Biochemist: The target is the Helicobacter UPF0763 protein CQA37_07820: MKIAKKTAALFDENIHQQYSFGVLNKIDSKSALIALQKGELNNENIWLLKDNEDNEFALIPSQALNTLNQRMRDLQEERFFIRLEREIAQQMPIDMDDVVVIASEYIESFRKKDGSLPLLNARSIARDLKKQHPNLFFNLQDLLDKR

The starting nanobody, numbered sequentially along its chain, is: QVQLVESGGGLVQAGGSLRLSCAASGRTLRGYAMGWFRQAQGKEREFVATIILFGGRTYYTNSVKGRFTISRDDATNTVYLQMNSLKPEDTAIYYCAAGLIDRETRTMYPSKVKYWGQGTQVTVSS

Structural biologist: Every structure here is a prediction, and designs are judged by their computed interfaces rather than by measured affinity.

Biochemist: The first trial combines R30V/Y32W in CDR1 with L53I in CDR2. What happens?

Structural biologist: It underperforms the starting design in silico. The binder's R30 lies against target E78 and F81; valine keeps F81, shifts to E77 and makes a backbone hydrogen bond to R111. Tryptophan hydrogen-bonds to target E108 but gives up the tyrosine's bond to R111. Isoleucine loses the leucine's hold on target F81 and V100. That lost hydrophobic packing may matter, though the mutations cannot be separated.

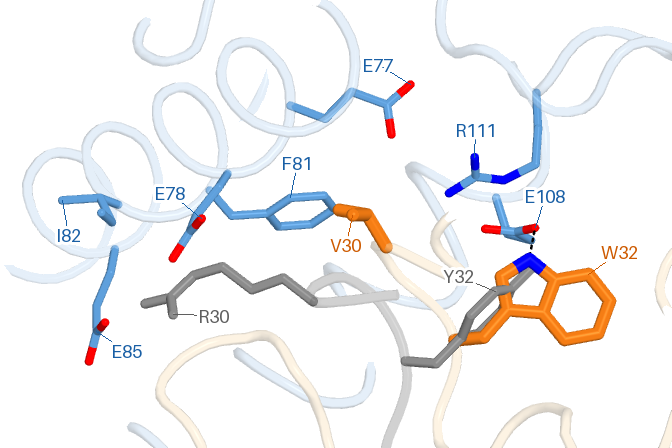
R30V and Y32W near target E78, F81, E108 and R111, with old side chains gray, new ones orange and target residues blue. In every panel, a dashed line is a polar contact in that particular model; the discussion ignores those that don't recur across predictions.

Biochemist: What about Y109L, in CDR3?

Structural biologist: It scores level with the start and is not kept. Neither side chain touches the target consistently. Binder L53 loses contact with target V100, and binder Y59 its hydrogen bond to target D97, at no evident cost.

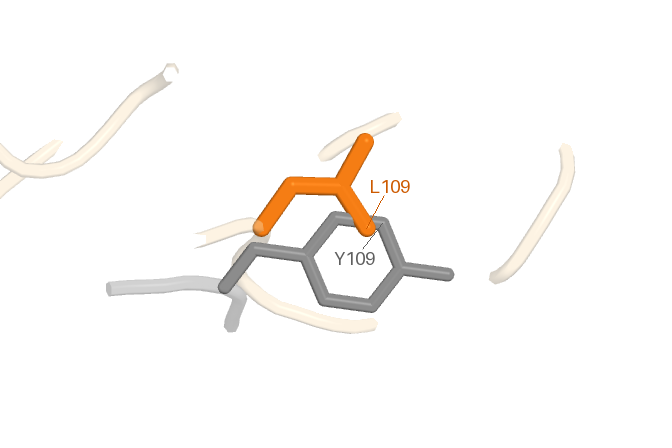
Y109L, with no target residue near enough to draw.

Biochemist: How does F54N/L100H/R103Y fare across CDR2 and CDR3?

Structural biologist: It scores far below the start. The binder's F54 normally sits among target F81, L84, E85 and V100, a mostly hydrophobic patch that would suit asparagine poorly. Binder L100 rests on target S104 and E105, and binder R103 on target D98, V101 and I102. The variant has no reliable placement, so its new contacts are unknown.

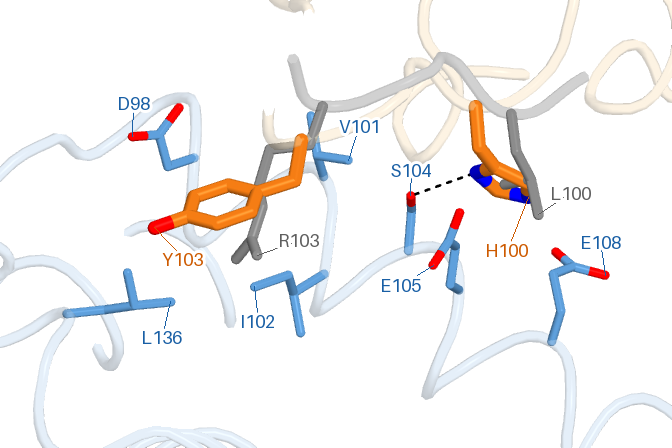
R103Y and L100H near target D98, V101, I102, S104 and E105.

Biochemist: R57Q/R103N swaps two arginines for neutral amides. How does that compare?

Structural biologist: It underperforms by a wide margin, with no dependable model of the complex. The binder's R57 forms a salt bridge with target D97, and its R103 lies beside target D98. Removing two positive charges probably weakens the predicted attraction to this acidic stretch.

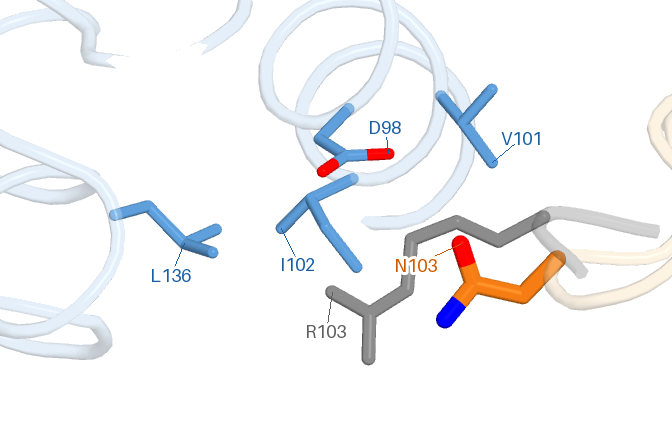
R103N laid onto the earlier pose, near target D98, V101 and I102.

Biochemist: And R27G/F54Y/Y59F, in the first two loops?

Structural biologist: That scores below the start, and its position on the target is uncertain. Glycine removes the binder arginine that hydrogen-bonds to the backbone of target G115, albeit near the like charge of target R111. Y59F deletes the hydroxyl that bonds to target D97, while F54Y adds one at the hydrophobic patch. Any of these could contribute.

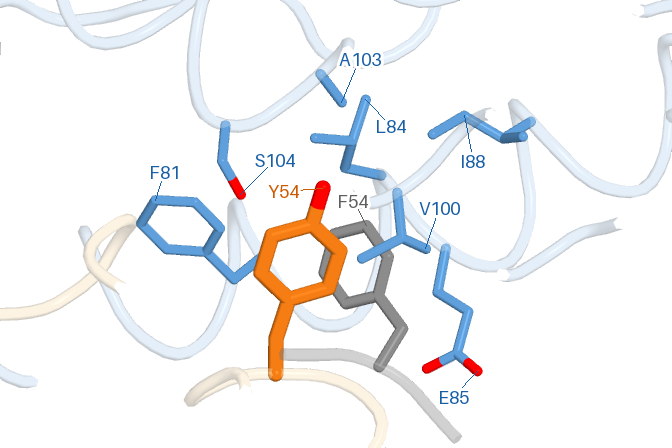
F54Y near target F81, L84, E85 and V100.

Biochemist: What does F54Y/I101F do?

Structural biologist: It also underperforms, without a trustworthy pose. The binder's I101 sits against target V101, where a rigid ring may fit poorly. Both trials containing F54Y fall behind, hinting that the hydroxyl is unwelcome near target F81 and L84, but neither isolates it.

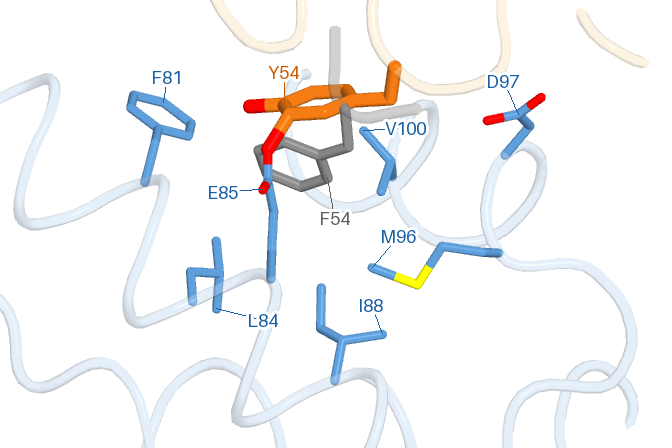
F54Y amid target F81, L84, E85, M96 and V100.

Biochemist: What comes of R106I alone, in CDR3?

Structural biologist: It scores far below the start. The binder's R106 forms salt bridges with target D95, D97 and D98, an acidic cluster where a loop meets a helix. Isoleucine cannot pair with those carboxylates, and the prediction no longer settles on an arrangement.

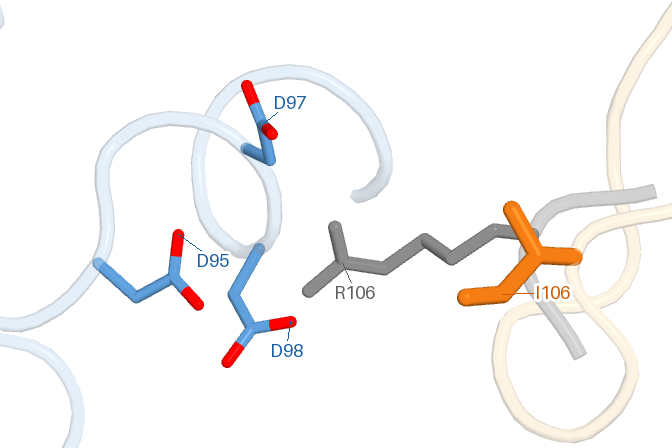
R106I laid onto the earlier pose, facing target D95, D97 and D98.

Biochemist: And a small polar residue there, R106S?

Structural biologist: That underperforms heavily too, again with no clear placement. Serine can hydrogen-bond, but it is short and uncharged. With both hydrophobic and polar replacements falling so far, the target's aspartates seem to need a positive charge with some reach.

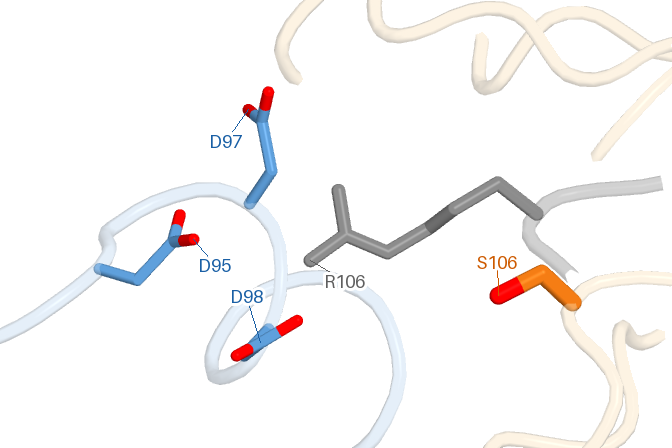
R106S with target D95, D97 and D98.

Biochemist: Back in CDR1, how does R30H/G31I do?

Structural biologist: It scores well below the start, by a large margin, and cannot be placed reliably. Histidine replaces the arginine lying along target E78 and F81. The binder's G31 only grazes target F81 and S104, but a branched side chain there could crowd the interface or reshape the loop. Either mutation might be responsible.

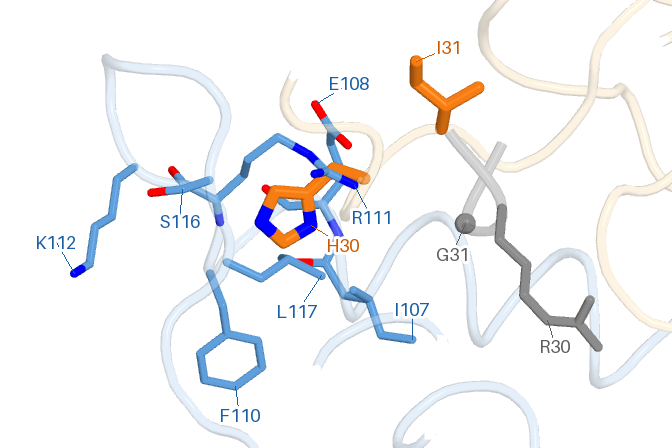
R30H and G31I laid onto the earlier pose, with target I107, E108 and R111.

Biochemist: What about G26N in CDR1 together with R57S in CDR2?

Structural biologist: The pair underperforms in silico, leaving the pose in doubt. The binder's G26 has no lasting target contact, whereas serine gives up the arginine's salt bridge to target D97. The lost charge is the likelier cause, although replacing a glycine can also strain a loop.

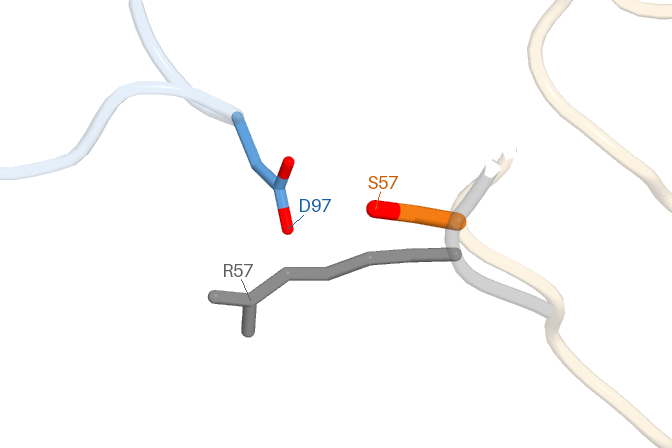
R57S laid onto the earlier pose, beside target D97.

Biochemist: A33S adds a hydroxyl in CDR1. What is the result?

Structural biologist: It outperforms the start and becomes the current lead. The contacts do not explain why: neither alanine nor serine engages the target steadily, and binder K112 actually loses its salt bridge to target E105.

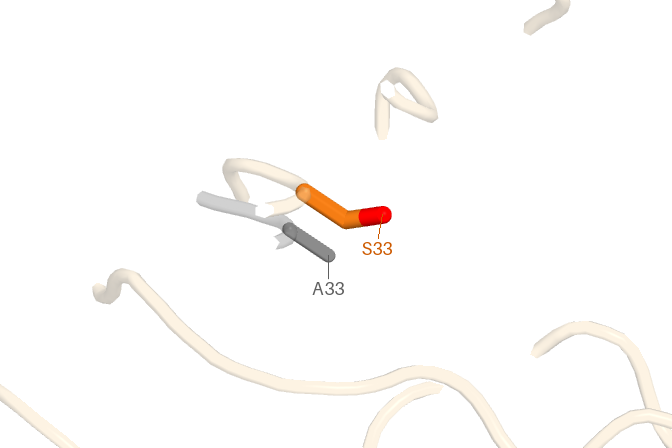
A33S, with no target residue within drawing range.

Biochemist: On that background, how does L53M/F54E/R103M compare?

Structural biologist: It scores far below the current lead, with no credible pose. In the lead, binder L53 touches target V100, and binder R103 pairs with target D98 while lying across V101 and I102. Methionine could imitate that packing but not the charge. F54E meanwhile brings a carboxylate to the hydrophobic patch, next to target E85, which is plausibly repulsive.

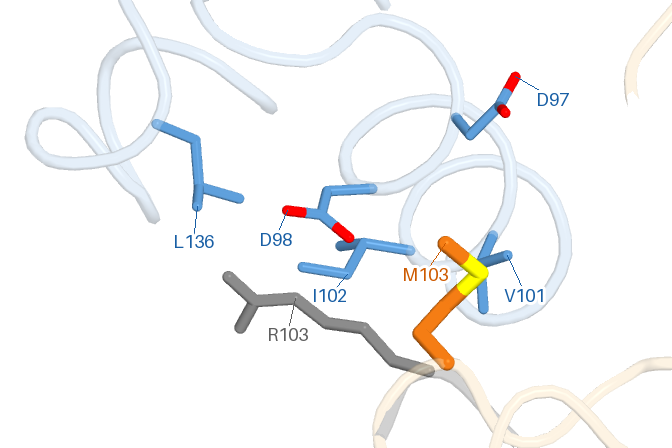
R103M laid onto the earlier pose, near target D98, V101 and I102.

Biochemist: What happens with I52L/L53I in CDR2 plus R106K?

Structural biologist: It scores on a par with the current lead, which stays. Binder L52 keeps target D97 and adds V100, while binder I53 keeps target V100 and adds F81. Lysine retains only the salt bridge to target D98, but rests against D97 and V101. Set beside isoleucine and serine, this suggests that positive charge matters most at binder position 106, though the added CDR2 packing may be compensating.

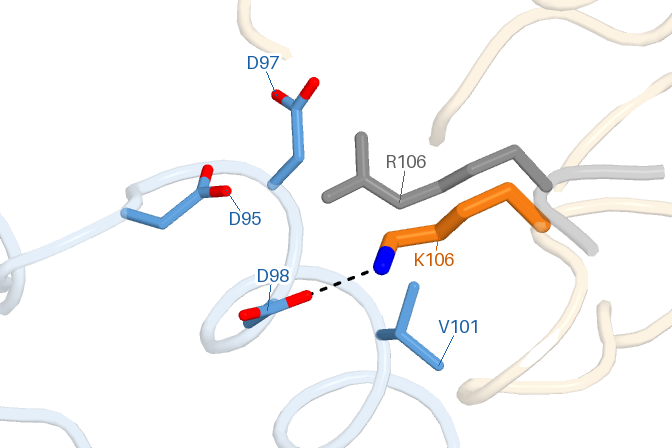
R106K near target D95, D97, D98 and V101.

Biochemist: How does R30N/I101M/Y109L fare, spanning CDR1 and CDR3?

Structural biologist: It outperforms the current lead, and all three mutations are carried forward. Asparagine gives up the arginine's salt bridge to target E78 and contact with I82. Instead it hydrogen-bonds to target E77, leans on F81 and bonds to R111 through its backbone. Methionine keeps the contact with target V101, and binder L109 still makes no steady contact. Elsewhere, binder Y32 gains packing against target E108, and binder K112 regains target E105. Y109L made no difference alone earlier, but no single mutation can be credited here.

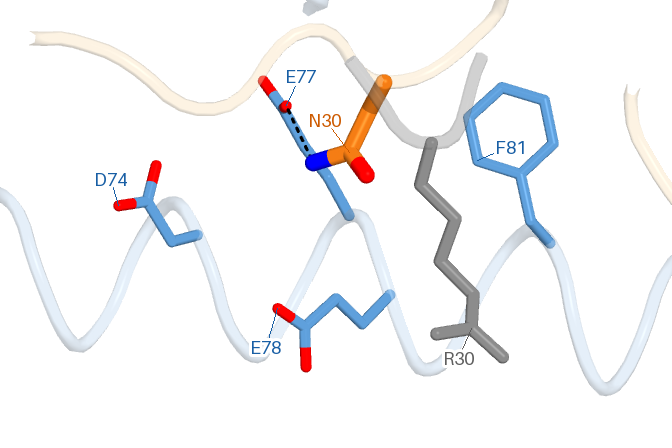
R30N, with the old binder laid onto the new pose, near target E77, E78 and F81.

Biochemist: And L53H/Y59V in CDR2 with D102P in CDR3?

Structural biologist: That underperforms the current lead severely, and no convincing complex emerges. Histidine puts a polar ring where leucine meets target F81 and V100, and valine cannot make the tyrosine's hydrogen bond to target D97. The binder's D102 only brushes target V101, but proline could distort CDR3. Their separate effects are unknown.

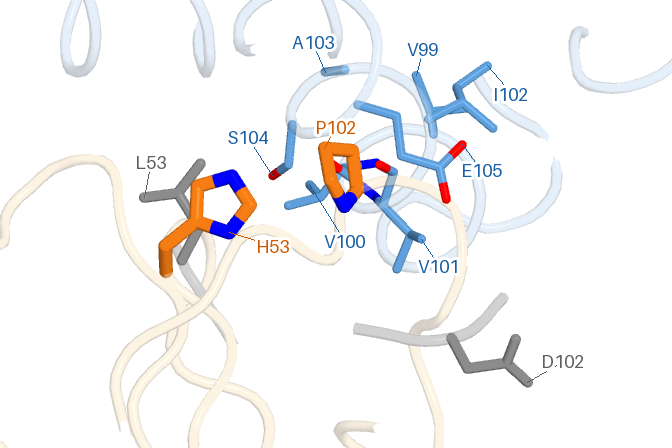
L53H and D102P laid onto the earlier pose, near target V100, V101 and S104.

Biochemist: N30R/L53P restores the original arginine and puts proline in CDR2. How does it do?

Structural biologist: It scores above the current lead and replaces it. Arginine trades the asparagine's bonds to target E77 and R111 for a salt bridge to E78 and packing along F81 and I82. Proline keeps target V100 but lets go of F81. Binder R27 gains a salt bridge to target E77, and binder T28 settles against E77 and E78. Some CDR2 contacts vanish, including the bond from binder Y59 to target D97. Closer CDR1 contact may outweigh those losses, but the two mutations are not tested separately.

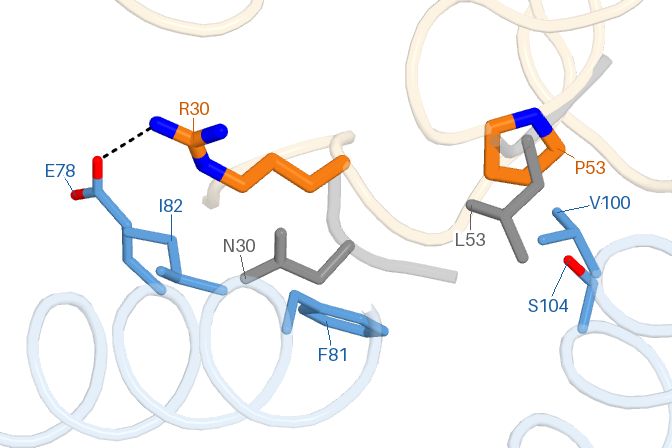
N30R and L53P, with the old binder laid onto the new pose, near target E78, F81, I82 and V100.

Biochemist: What does R30G do on its own?

Structural biologist: It scores far below the current lead, and the pose becomes indeterminate. Glycine removes the salt bridge to target E78 and the side-chain packing on F81 and I82. Since asparagine served in an earlier lead, charge is probably not the whole story; losing the cover over target F81, or loosening the loop, may matter as well.

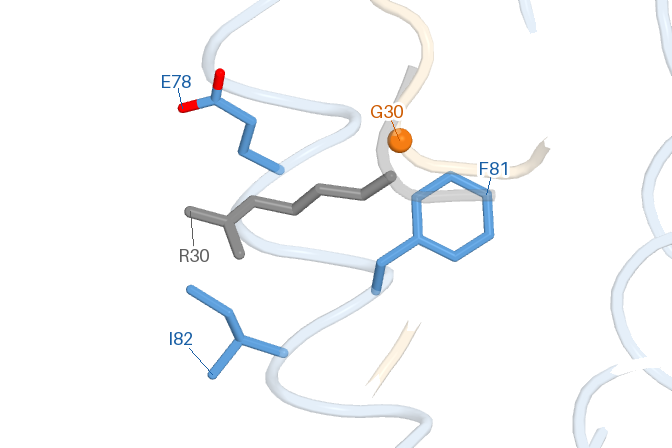
R30G near target E78, F81 and I82.

Biochemist: Which design is best overall?

Structural biologist: The one carrying A33S/L53P/I101M/Y109L, with R30 restored. It far outperforms the start in silico, although its predicted interface is only moderately confident. Its sequence is: QVQLVESGGGLVQAGGSLRLSCAASGRTLRGYSMGWFRQAQGKEREFVATIIPFGGRTYYTNSVKGRFTISRDDATNTVYLQMNSLKPEDTAIYYCAAGLMDRETRTMLPSKVKYWGQGTQVTVSS

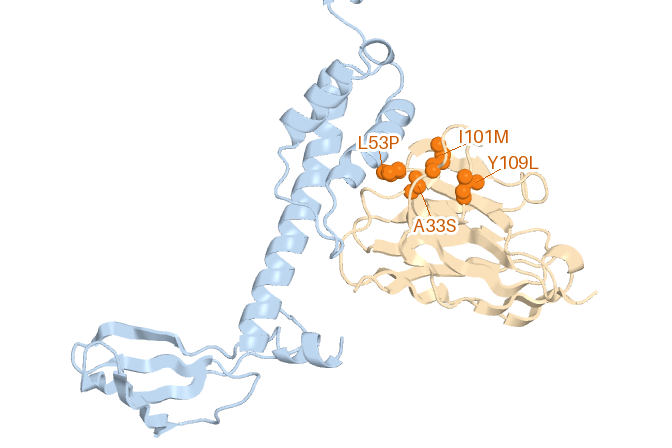
The final complex, with the target pale blue, the binder pale orange and side chains that differ from the start as orange spheres.

Biochemist: So what does this target want from a binder?

Structural biologist: The predictions favor a hydrophobic center ringed by positive charges, on a largely helical, acidic surface. At the center, binder F54 meets target F81, E85 and V100, compact P53 touches target V100, and binder I52 and M101 cover target V101.

Around that, binder R27 and R30 pair with target E77 and E78, binder R57 with target D95 and D98, binder R103 and K112 with target E105, and binder K114 with target E108. The binder's Y32 hydrogen-bonds to target E108 and R111, and its G31 backbone to target S104. Positive charge at binder position 106 is strongly favored in the starting design, though that arginine is not among the final model's steady contacts.

The clearest things to avoid are glycine at binder position 30 and neutral residues at 106, both seen in single mutations. The predictions also disfavor polar replacements for binder F54 and loss of charge at binder positions 57 and 103, but that evidence comes only from combined mutations.